A tryptophan set in a helix, with lysines and arginines all around it, is the landmark of this site on a bacterial GIY-YIG domain-containing protein. The binder was an antibody Fv. Every structure here was computed, and the effect of each mutation was inferred from those predictions rather than measured.

The target sequence: MTDRWYLYLVRTASGNLYTGITTDVERRFAEHQAGAPKGARSLRGKGPLTLVFQTTAGDRSRALKLEWQLKRWPKARKEALINGEFSLPDGA

The starting Fv: VH: EVQLQESGAELVRPGTSVKMSCKAAGYTFTEYPTGWVKQRPGHGLEWIGDILPLAGAANYNEKFKGKATLTADTSSSTAYMQLSSLTSEDSALYYCARLDPGDDDTFDYWGQGTLVTVSA VL: DIVMTQSPASLSASVGETVTITCRASENNGLDVTWYQQKQGKSPQLLVYNTADLEEGVPSRFSGSGSGTQFSLKINSLQPEDFGSYYCQHSLYGRLTFGTGTKLEIK

Predicted starting complex, target first:
């Protein structure tokens, strides 16, 4: 049985959005808040951090593809997703 | 240890194509984007694009769309870049590089470069 | 898209001096910058990420700073091995742009 993966968005103090995937959003977000060594390099020192979105992403392969796609989205499109203006395809 | 080994220098004619390779070792190739960077004297470094092997799709600098084609072979852990319709402007050193495991916007490991010389 | 302009384009300095290289973004998007060092005949190497964080193994005489549109790389007590070219880089939603480059020569 493959682990279930999640896609999530984190907002930095400056308002920028970070896209990530994980099998455990609560644990991963806590790692980002704690910083080095486990938090993402791009998020270190960018607090306070806010978890603003999460959704199921399927298996690891699907999650990696979603992360790749969303990292290339303009901020306005990510904001629309956060506000519930649309849902990710096949995200349920 | 993470290693990126690029293919050897190419001397090619204008109007032809060239395909270069970047073999990855020491990490899970399919899970990290591989990027490509052009360096010419007087032009510094230019990002060409990157590819995530699992996604099967590349992300290109608009300047290089139609010039460069990025592919990856997961079975051999090798990324490829093909340059088409070569001109003297394509003479350059081309690097492959891995995007950082915690931040795919930073190139943490680089190959040694493939020199392409386009000569009549 | 964003243009990253470095100054100076070239710089000569003596061992032991302190030098500062600047990188200016054409827009303020809340960006961080990355710095790479490229020694003659070698591949670029990651030096600083996230504007101010040193990559593992980078000497503490290097420091990065800045915000908005103005970013700097400072080298205290310049050493002979610091000779080479320096590039800043930013990324905005998957688009990467390198700075114009600064060549540092030791007198």
């Amino acid at each position: 049985m493959t682990d279930r993966w999640y896609l999530y968005l984190v907002r930095t103090a400056s308002g920028n959005l970070y896209t990530g995937i994980t099998t455990d959003v609560e644990r991963r977000f806590a790692e980002h808040q704690a910083g080095a060594p486990k938090g993402a390099r791009s998020l270190r020192g960018k607090g306070p951090l806010t978890l603003v979105f999460q959704t199921t992403a399927g298996d690891r392969s699907r999650a990696l593809k979603l992360e790749w796609q969303l990292k290339r989205w303009p901020k306005a499109r990510k904001e629309a997703l956060i506000n519930g203006e649309f849902s990710l395809p096949d995200g349920a | 240890e993470v290693q990126l080994q690029e293919s050897g220098a190419e001397l090619v004619r204008p109007g032809t194509s060239v395909k270069m390779s970047c073999k990855a070792a020491g990490y899970t190739f399919t899970e990290y984007p591989t990027g490509w960077v052009k360096q010419r004297p007087g032009h510094g470094l230019e990002w060409i694009g990157d590819i995530l092997p699992l996604a099967g799709a590349a992300n290109y600098n608009e300047k290089f769309k139609g010039k460069a084609t990025l592919t990856a072979d997961t079975s051999s852990s090798t990324a490829y870049m093909q340059l088409s319709s070569l001109t003297s402007e394509d003479s350059a050193l081309y690097y492959c590089a891995r995007l950082d495991p915690g931040d795919d916007d930073t190139f943490d490991y680089w190959g040694q470069g493939t020199l392409v010389t386009v000569s009549a | 898209d964003i243009v990253m302009t470095q100054s100076p384009a070239s710089l000569s300095a003596s061992v032991g001096e302190t030098v500062t290289i600047t990188c200016r973004a054409s827009e303020n998007n809340g960006l961080d910058v990355t710095w790479y060092q490229q020694k003659q005949g070698k591949s670029p190497q990651l030096l600083v990420y996230n504007t101010a964080d040193l990559e593992e193994g980078v000497p503490s005489r290097f420091s990065g700073s800045g915000s908005g549109t103005q970013f700097s790389l400072k080298i205290n007590s310049l050493q002979p091995e610091d000779f080479g070219s320096y590039y800043c880089q930013h990324s905005l939603y998957g688009r990467l742009t390198f700075g114009t480059g600064t060549k540092l020569e030791i007198k």

Heavy-chain residues carry the prefix H:, light-chain residues L:, and target residues none. Numbering runs sequentially along each chain and follows no antibody scheme.

In the starting model, H:P33, H:L52, H:A55 and H:N59 gathered around that tryptophan, W68. Acidic residues paired with the surrounding charges, including H:E31 with R60, H:D50 with R72, H:D104 with K71, and H:D100 and L:E55 with R41. L:Y93 lay along W73, P74 and K75. Each design was built on the best one so far, the reference, and compared with it.

Computed against the starting reference, H:L52G+H:A55V came out strongly negative for binding. In CDR-H2, H:L52 had rested against W68, and H:A55 against K65 and W68. The mutant could not be placed reliably on the target, so there were no new contacts to read. Glycine removes a hydrophobic side chain, while valine adds branching where a methyl group had fitted, and either could have upset the packing around the tryptophan.

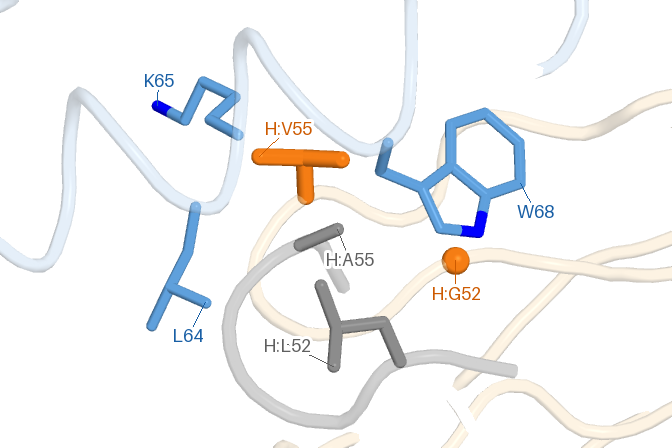
H:L52G+H:A55V beside L64, K65 and W68, with old side chains in gray, new ones in orange and target residues in blue. Dashes in these pictures mark polar contacts in a single prediction; a bond that most other predictions lack is treated as absent in the text.

What H:L54E+H:D104E+L:Y93L did was sharply reduce predicted binding. Before the change, H:L54 touched L64, H:D104 formed its salt bridge with K71, and L:Y93 covered the W73 to K75 stretch. Again the prediction settled on no dependable pose. Putting a charge against a leucine was a plausible liability, but the lengthened acid and the missing aromatic ring could not be ruled out.

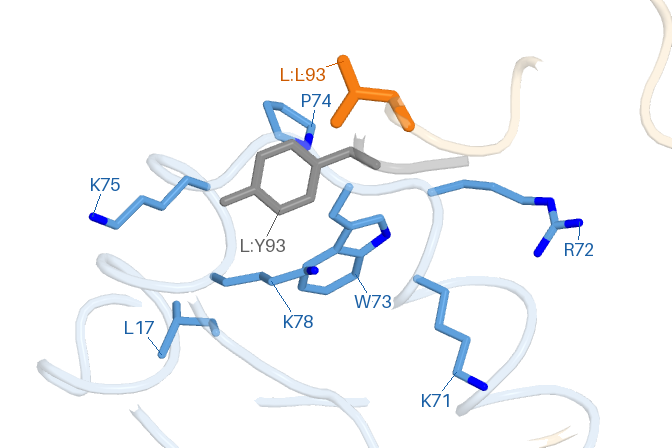
L:Y93L, shown with K71, R72, W73, P74, K75 and K78.

Under H:P101F, modelled binding to the target was better. The proline in CDR-H3 had made no consistent contact. Phenylalanine lay against E67 and W68, its backbone hydrogen-bonded to K71, and H:D105 picked up a salt bridge with R72. The ring probably covered helix surface that proline had left unused, and removing proline may also have let the loop adjust. This design became the reference.

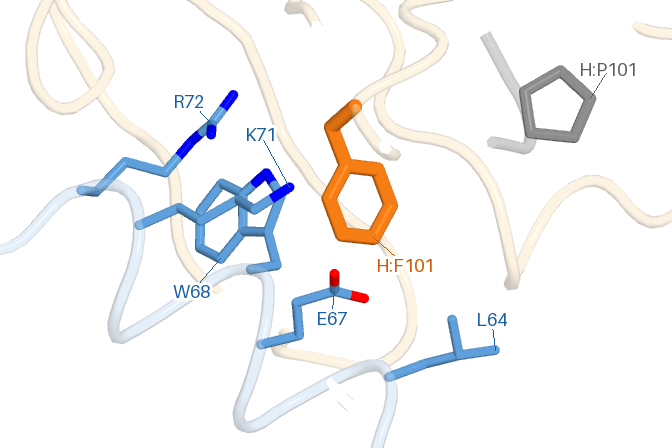
H:P101F near L64, E67, W68, K71 and R72, with the old binder superimposed on the new pose.

The predicted outcome for H:F101L, set against that new reference, was a loss. Leucine still reached W68, leaned on K71 and kept the backbone hydrogen bond, but it gave up E67. Elsewhere, H:D103 lost its hydrogen bonding to S42, and the bridge from H:D105 to R72 broke. Hydrophobicity alone was apparently not enough, and the broad ring may have helped seat the rest of the loop.

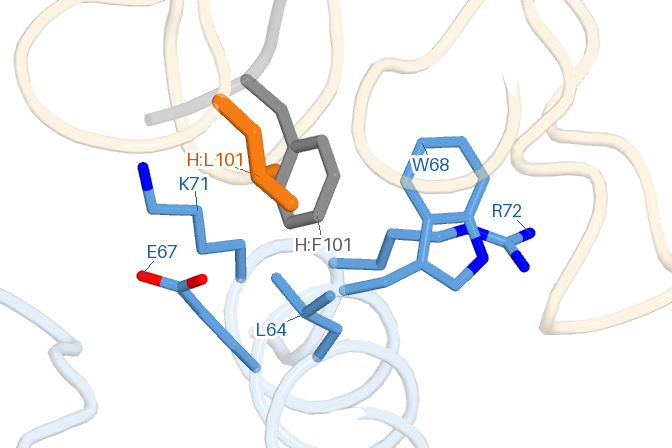
H:F101L with L64, E67, W68, K71 and R72.

For H:L52V+H:F101N+L:Y93V, the computed effect on binding was heavily negative. The Fv adopted a different pose altogether. H:V52 moved from W68 to W5 and R60, and H:N101 only grazed Y18 and R28. L:V93 ended up on W68, whereas the tyrosine had contacted L17, K75 and K78. Shrinking these side chains together probably removed too much of the surface that defined the original fit.

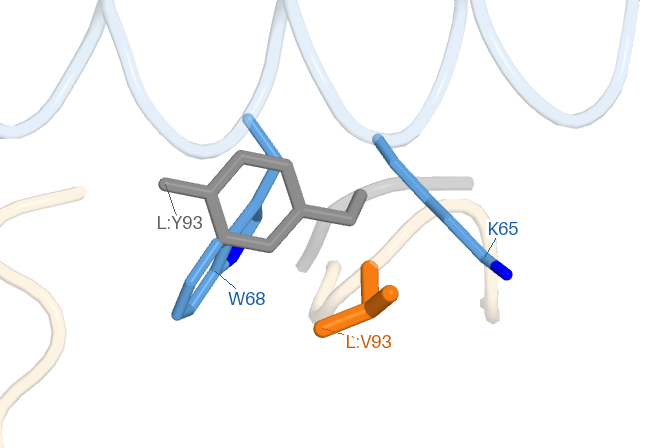
L:Y93V with K65 and W68, the old binder overlaid on the new pose.

H:E31Q+H:N59E basically left predicted binding as it was. In CDR-H1, glutamine replaced the salt bridge to R60 with a hydrogen bond and packing contact. H:E59 stayed against W68 and R72 and added a salt bridge to the arginine. Further off, H:D100 gained a bridge to R41 while H:D105 lost its own to R72. The changes may have cancelled, or neither mutation may have mattered much. The reference stood.

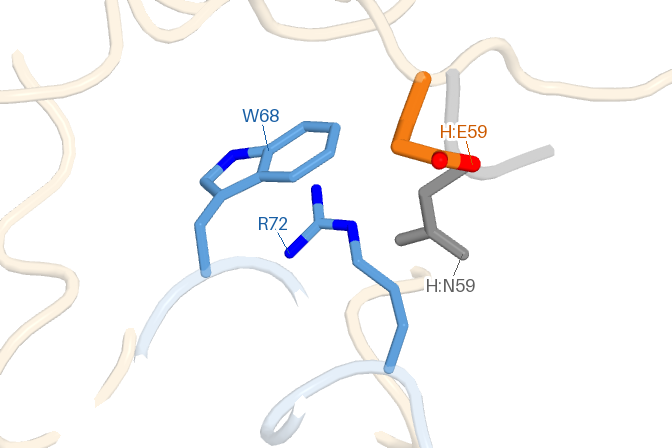
H:N59E beside W68 and R72.

With H:E31G alone, binding was predicted to be worse. The glutamate had paired with R60 and rested against L64, whereas glycine merely brushed L64. Taken with the glutamine design, this suggested that the position benefited from a polar side chain long enough to reach R60, though a full charge might not be essential.

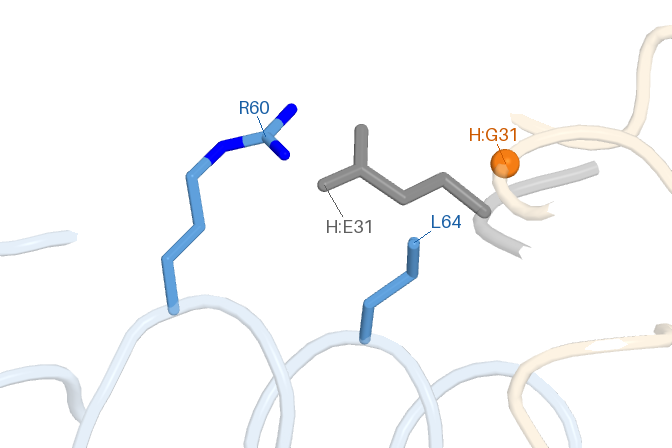
H:E31G with R60 and L64.

The modelled result of H:P33E+L:G94N, relative to the reference, was a large loss. H:E33 still touched W68, but H:N59 and H:F101 both came away from it. In CDR-L3, the glycine had made a main-chain hydrogen bond with K71, and the asparagine lay against R72 instead. A carboxylate beside the indole could have disturbed the hydrophobic cluster, and the light-chain loop may have needed glycine's conformational freedom. The pairing left these explanations unresolved.

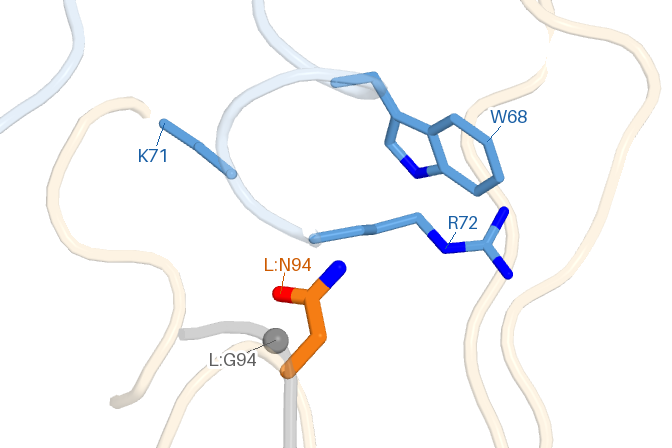
L:G94N near W68, K71 and R72.

Computed against the same reference, H:L52F+H:F101V was negative for binding. H:F52 kept W68 and extended to L64. H:V101 behaved much as leucine had, contacting W68 and K71 but missing E67, and H:D103 lost its hydrogen bonds to R41 and S42. That resemblance made the valine the likelier cause, although the design did not isolate it.

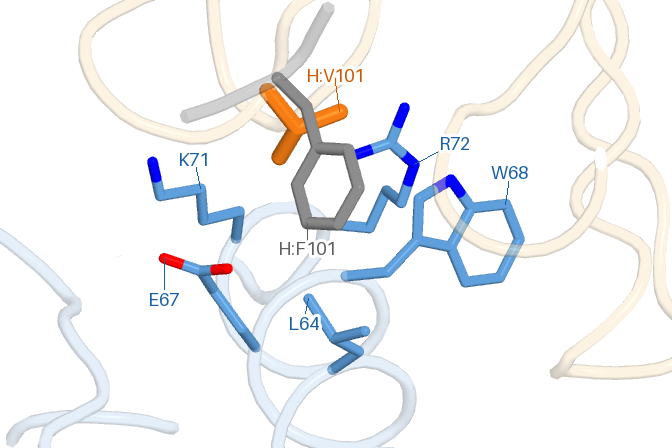
H:F101V with L64, E67, W68, K71 and R72.

What H:N59V did was boost predicted binding. Valine touched the same residues as asparagine, W68 and R72, and a nonpolar side chain may simply have suited the indole better. H:D100 and H:D104 gained salt bridges to R41, while H:G102 let go of K71 and H:D105 of R72. Most of that reshuffling had also occurred in the neutral design containing H:N59E, so the contacts did not fully explain the gain. The valine was carried into the new reference.

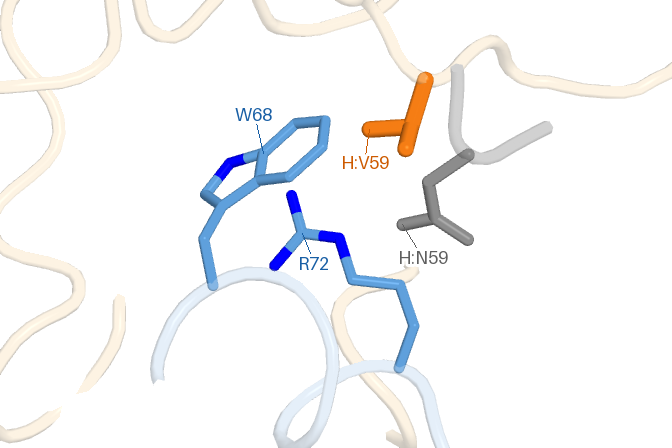
H:N59V beside W68 and R72.

Under H:D103E+H:D104Y+L:Y49F, computed binding was weaker. H:D103 had nestled against A40 and R41, forming a salt bridge with R41 and hydrogen bonds to S42 and the backbone of R41 and S42. The longer glutamate retained only a hydrogen bond to S42. H:Y104 abandoned the bridge to R41 for a hydrogen bond to E67 and contact with W68 and K71, while H:F101 lost E67. The framework residue L:F49 stayed on R41. The damage seemed to lie in CDR-H3, where short acids had fitted closely.

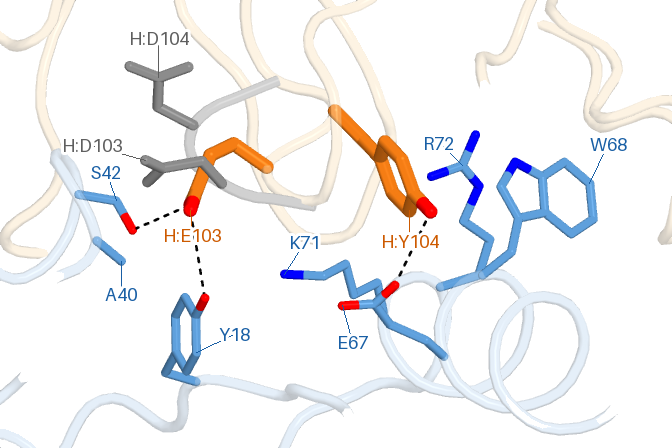
H:D103E+H:D104Y among Y18, A40, S42, E67, W68, K71 and R72.

For H:D50E, the predicted binding outcome was a loss. The glutamate preserved the salt bridge to R72 and even added contact with W68. However, H:D103 lost its hold on S42 and H:D104 its bridge to R41. The extra methylene may have nudged the interface enough to cost CDR-H3 its contacts across the site.

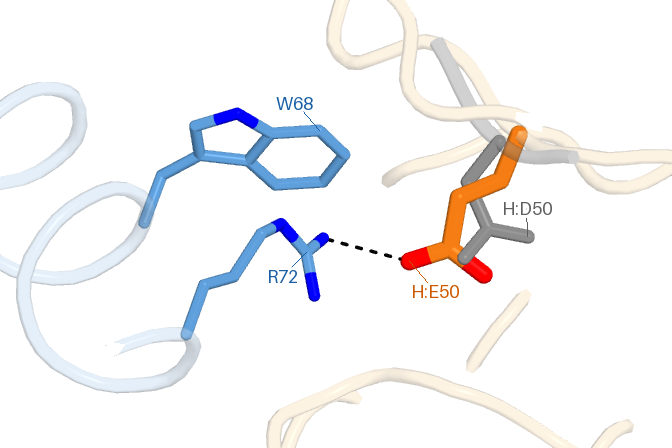
H:D50E with W68 and R72.

The calculation for H:A58D+L:Y49S came out negative for binding. H:A58 had only skimmed W68, and the aspartate made no lasting contact. The tyrosine had lain against R41, which serine scarcely reached. R41 also lost its salt bridges with H:D100 and H:D104, and its backbone hydrogen bond with L:N50. Bulk at L:49 plausibly helped position the arginine, though H:A58D may have contributed to the loss.

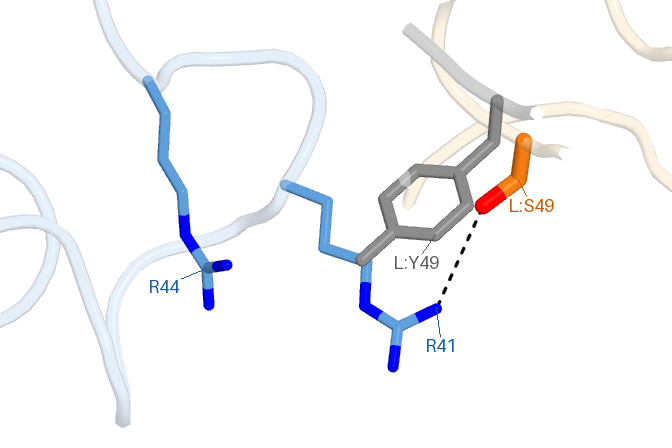
L:Y49S near R41 and R44.

The effect of H:L52F+L:G30D+L:Y93D was to raise modelled binding. H:F52 again spanned L64 and W68. In CDR-L1, L:D30 exchanged the glycine's backbone hydrogen bond to N16 for a hydrogen bond and close contact with S14. L:D93 kept W73 but not P74. H:G102 recovered K71 and H:D105 recovered R72, while H:D100 released R41 and H:V59 left R72. Broader hydrophobic coverage and more negative charge against a basic surface were both reasonable explanations, but no single mutation could be credited. All three entered the reference.

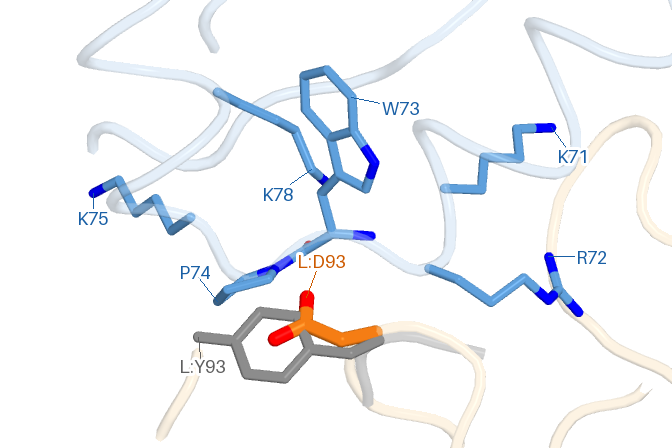
L:Y93D with K71, R72, W73, P74, K75 and K78.

With L:Y49I+L:D53N, binding was predicted to be stronger. The tyrosine had hydrogen-bonded to R41 as well as lying against it, and L:D53 in CDR-L2 had formed a salt bridge with it. Isoleucine and asparagine both simply rested against the arginine, and H:A55 gained contact with K65. The contacts did not explain how giving up polar interactions helped, although exposed salt bridges often yield little once desolvation is paid for. This pair was kept in the reference.

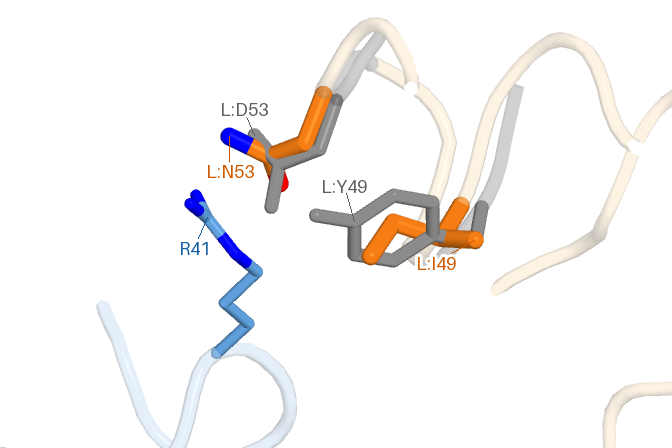
L:Y49I+L:D53N around R41.

The computed outcome for H:F52Y+H:V59N+H:F101P, against that reference, was a large loss. H:Y52 still met L64 and W68, and H:N59 still met W68. Proline kept the backbone hydrogen bond to K71 but surrendered the ring's contacts with L64, E67 and W68. The salt bridge to R72 passed from H:D105 to H:D50. Undoing two mutations that had each helped alone probably accounted for the drop, leaving the tyrosine's own effect unknown.

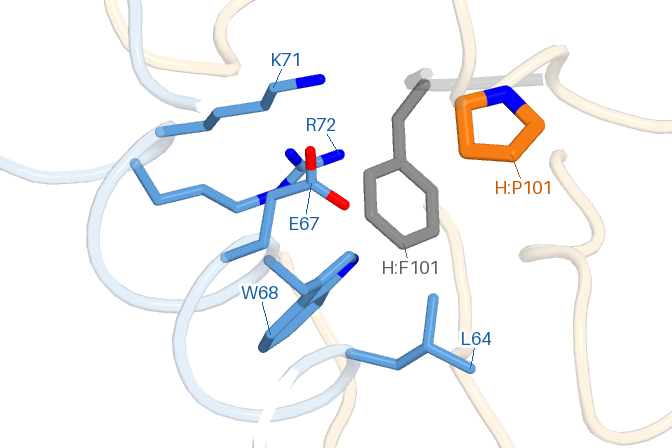
H:F101P with L64, E67, W68, K71 and R72.

The best design overall therefore carried H:L52F+H:N59V+H:P101F+L:G30D+L:Y49I+L:D53N+L:Y93D. It was predicted to bind far better than the starting Fv, and its interface was modelled with confidence.

Its sequence: VH: EVQLQESGAELVRPGTSVKMSCKAAGYTFTEYPTGWVKQRPGHGLEWIGDIFPLAGAAVYNEKFKGKATLTADTSSSTAYMQLSSLTSEDSALYYCARLDFGDDDTFDYWGQGTLVTVSA VL: DIVMTQSPASLSASVGETVTITCRASENNDLDVTWYQQKQGKSPQLLVINTANLEEGVPSRFSGSGSGTQFSLKINSLQPEDFGSYYCQHSLDGRLTFGTGTKLEIK

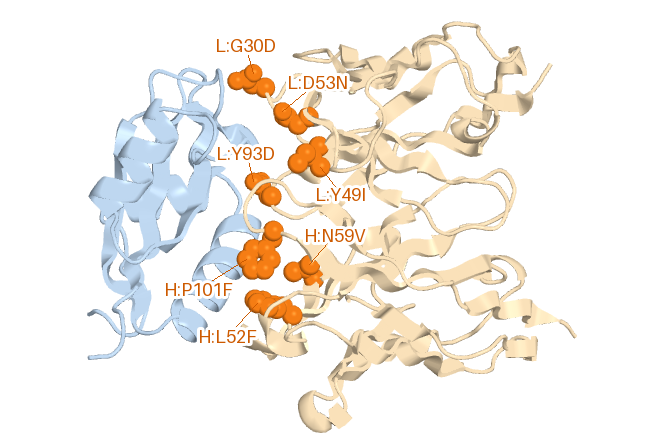
The final complex, with the target in pale blue, the binder in pale orange and side chains that differ from the start as orange spheres.

What the predictions favored most clearly was hydrophobic coverage of W68 and its helix. Phenylalanine at H:101 did better than proline or leucine, and valine at H:59 did better than asparagine. H:F52, H:L54, H:A55 and H:A57 completed that patch, though their individual contributions were not isolated. Around it, the models favored a side chain reaching R60 from H:31 and short acids at H:50 and probably H:103, with H:D105 pairing with R72 in the best design. On the light chain, the preferred combination placed isoleucine at L:49 and asparagine at L:53 against R41, and aspartates at L:30 and L:93 beside S14 and W73.

The changes to avoid, on these predictions, were shrinking H:101, stripping H:31 to glycine and lengthening H:D50. Small residues at H:52 or L:49, an acid at H:33 or H:54, and replacing L:G94 were also suspect, but appeared only in combinations. Basic as the site was, extra salt bridges were no dependable route to better predicted binding, and the clearest gains came from fitting nonpolar side chains against the tryptophan.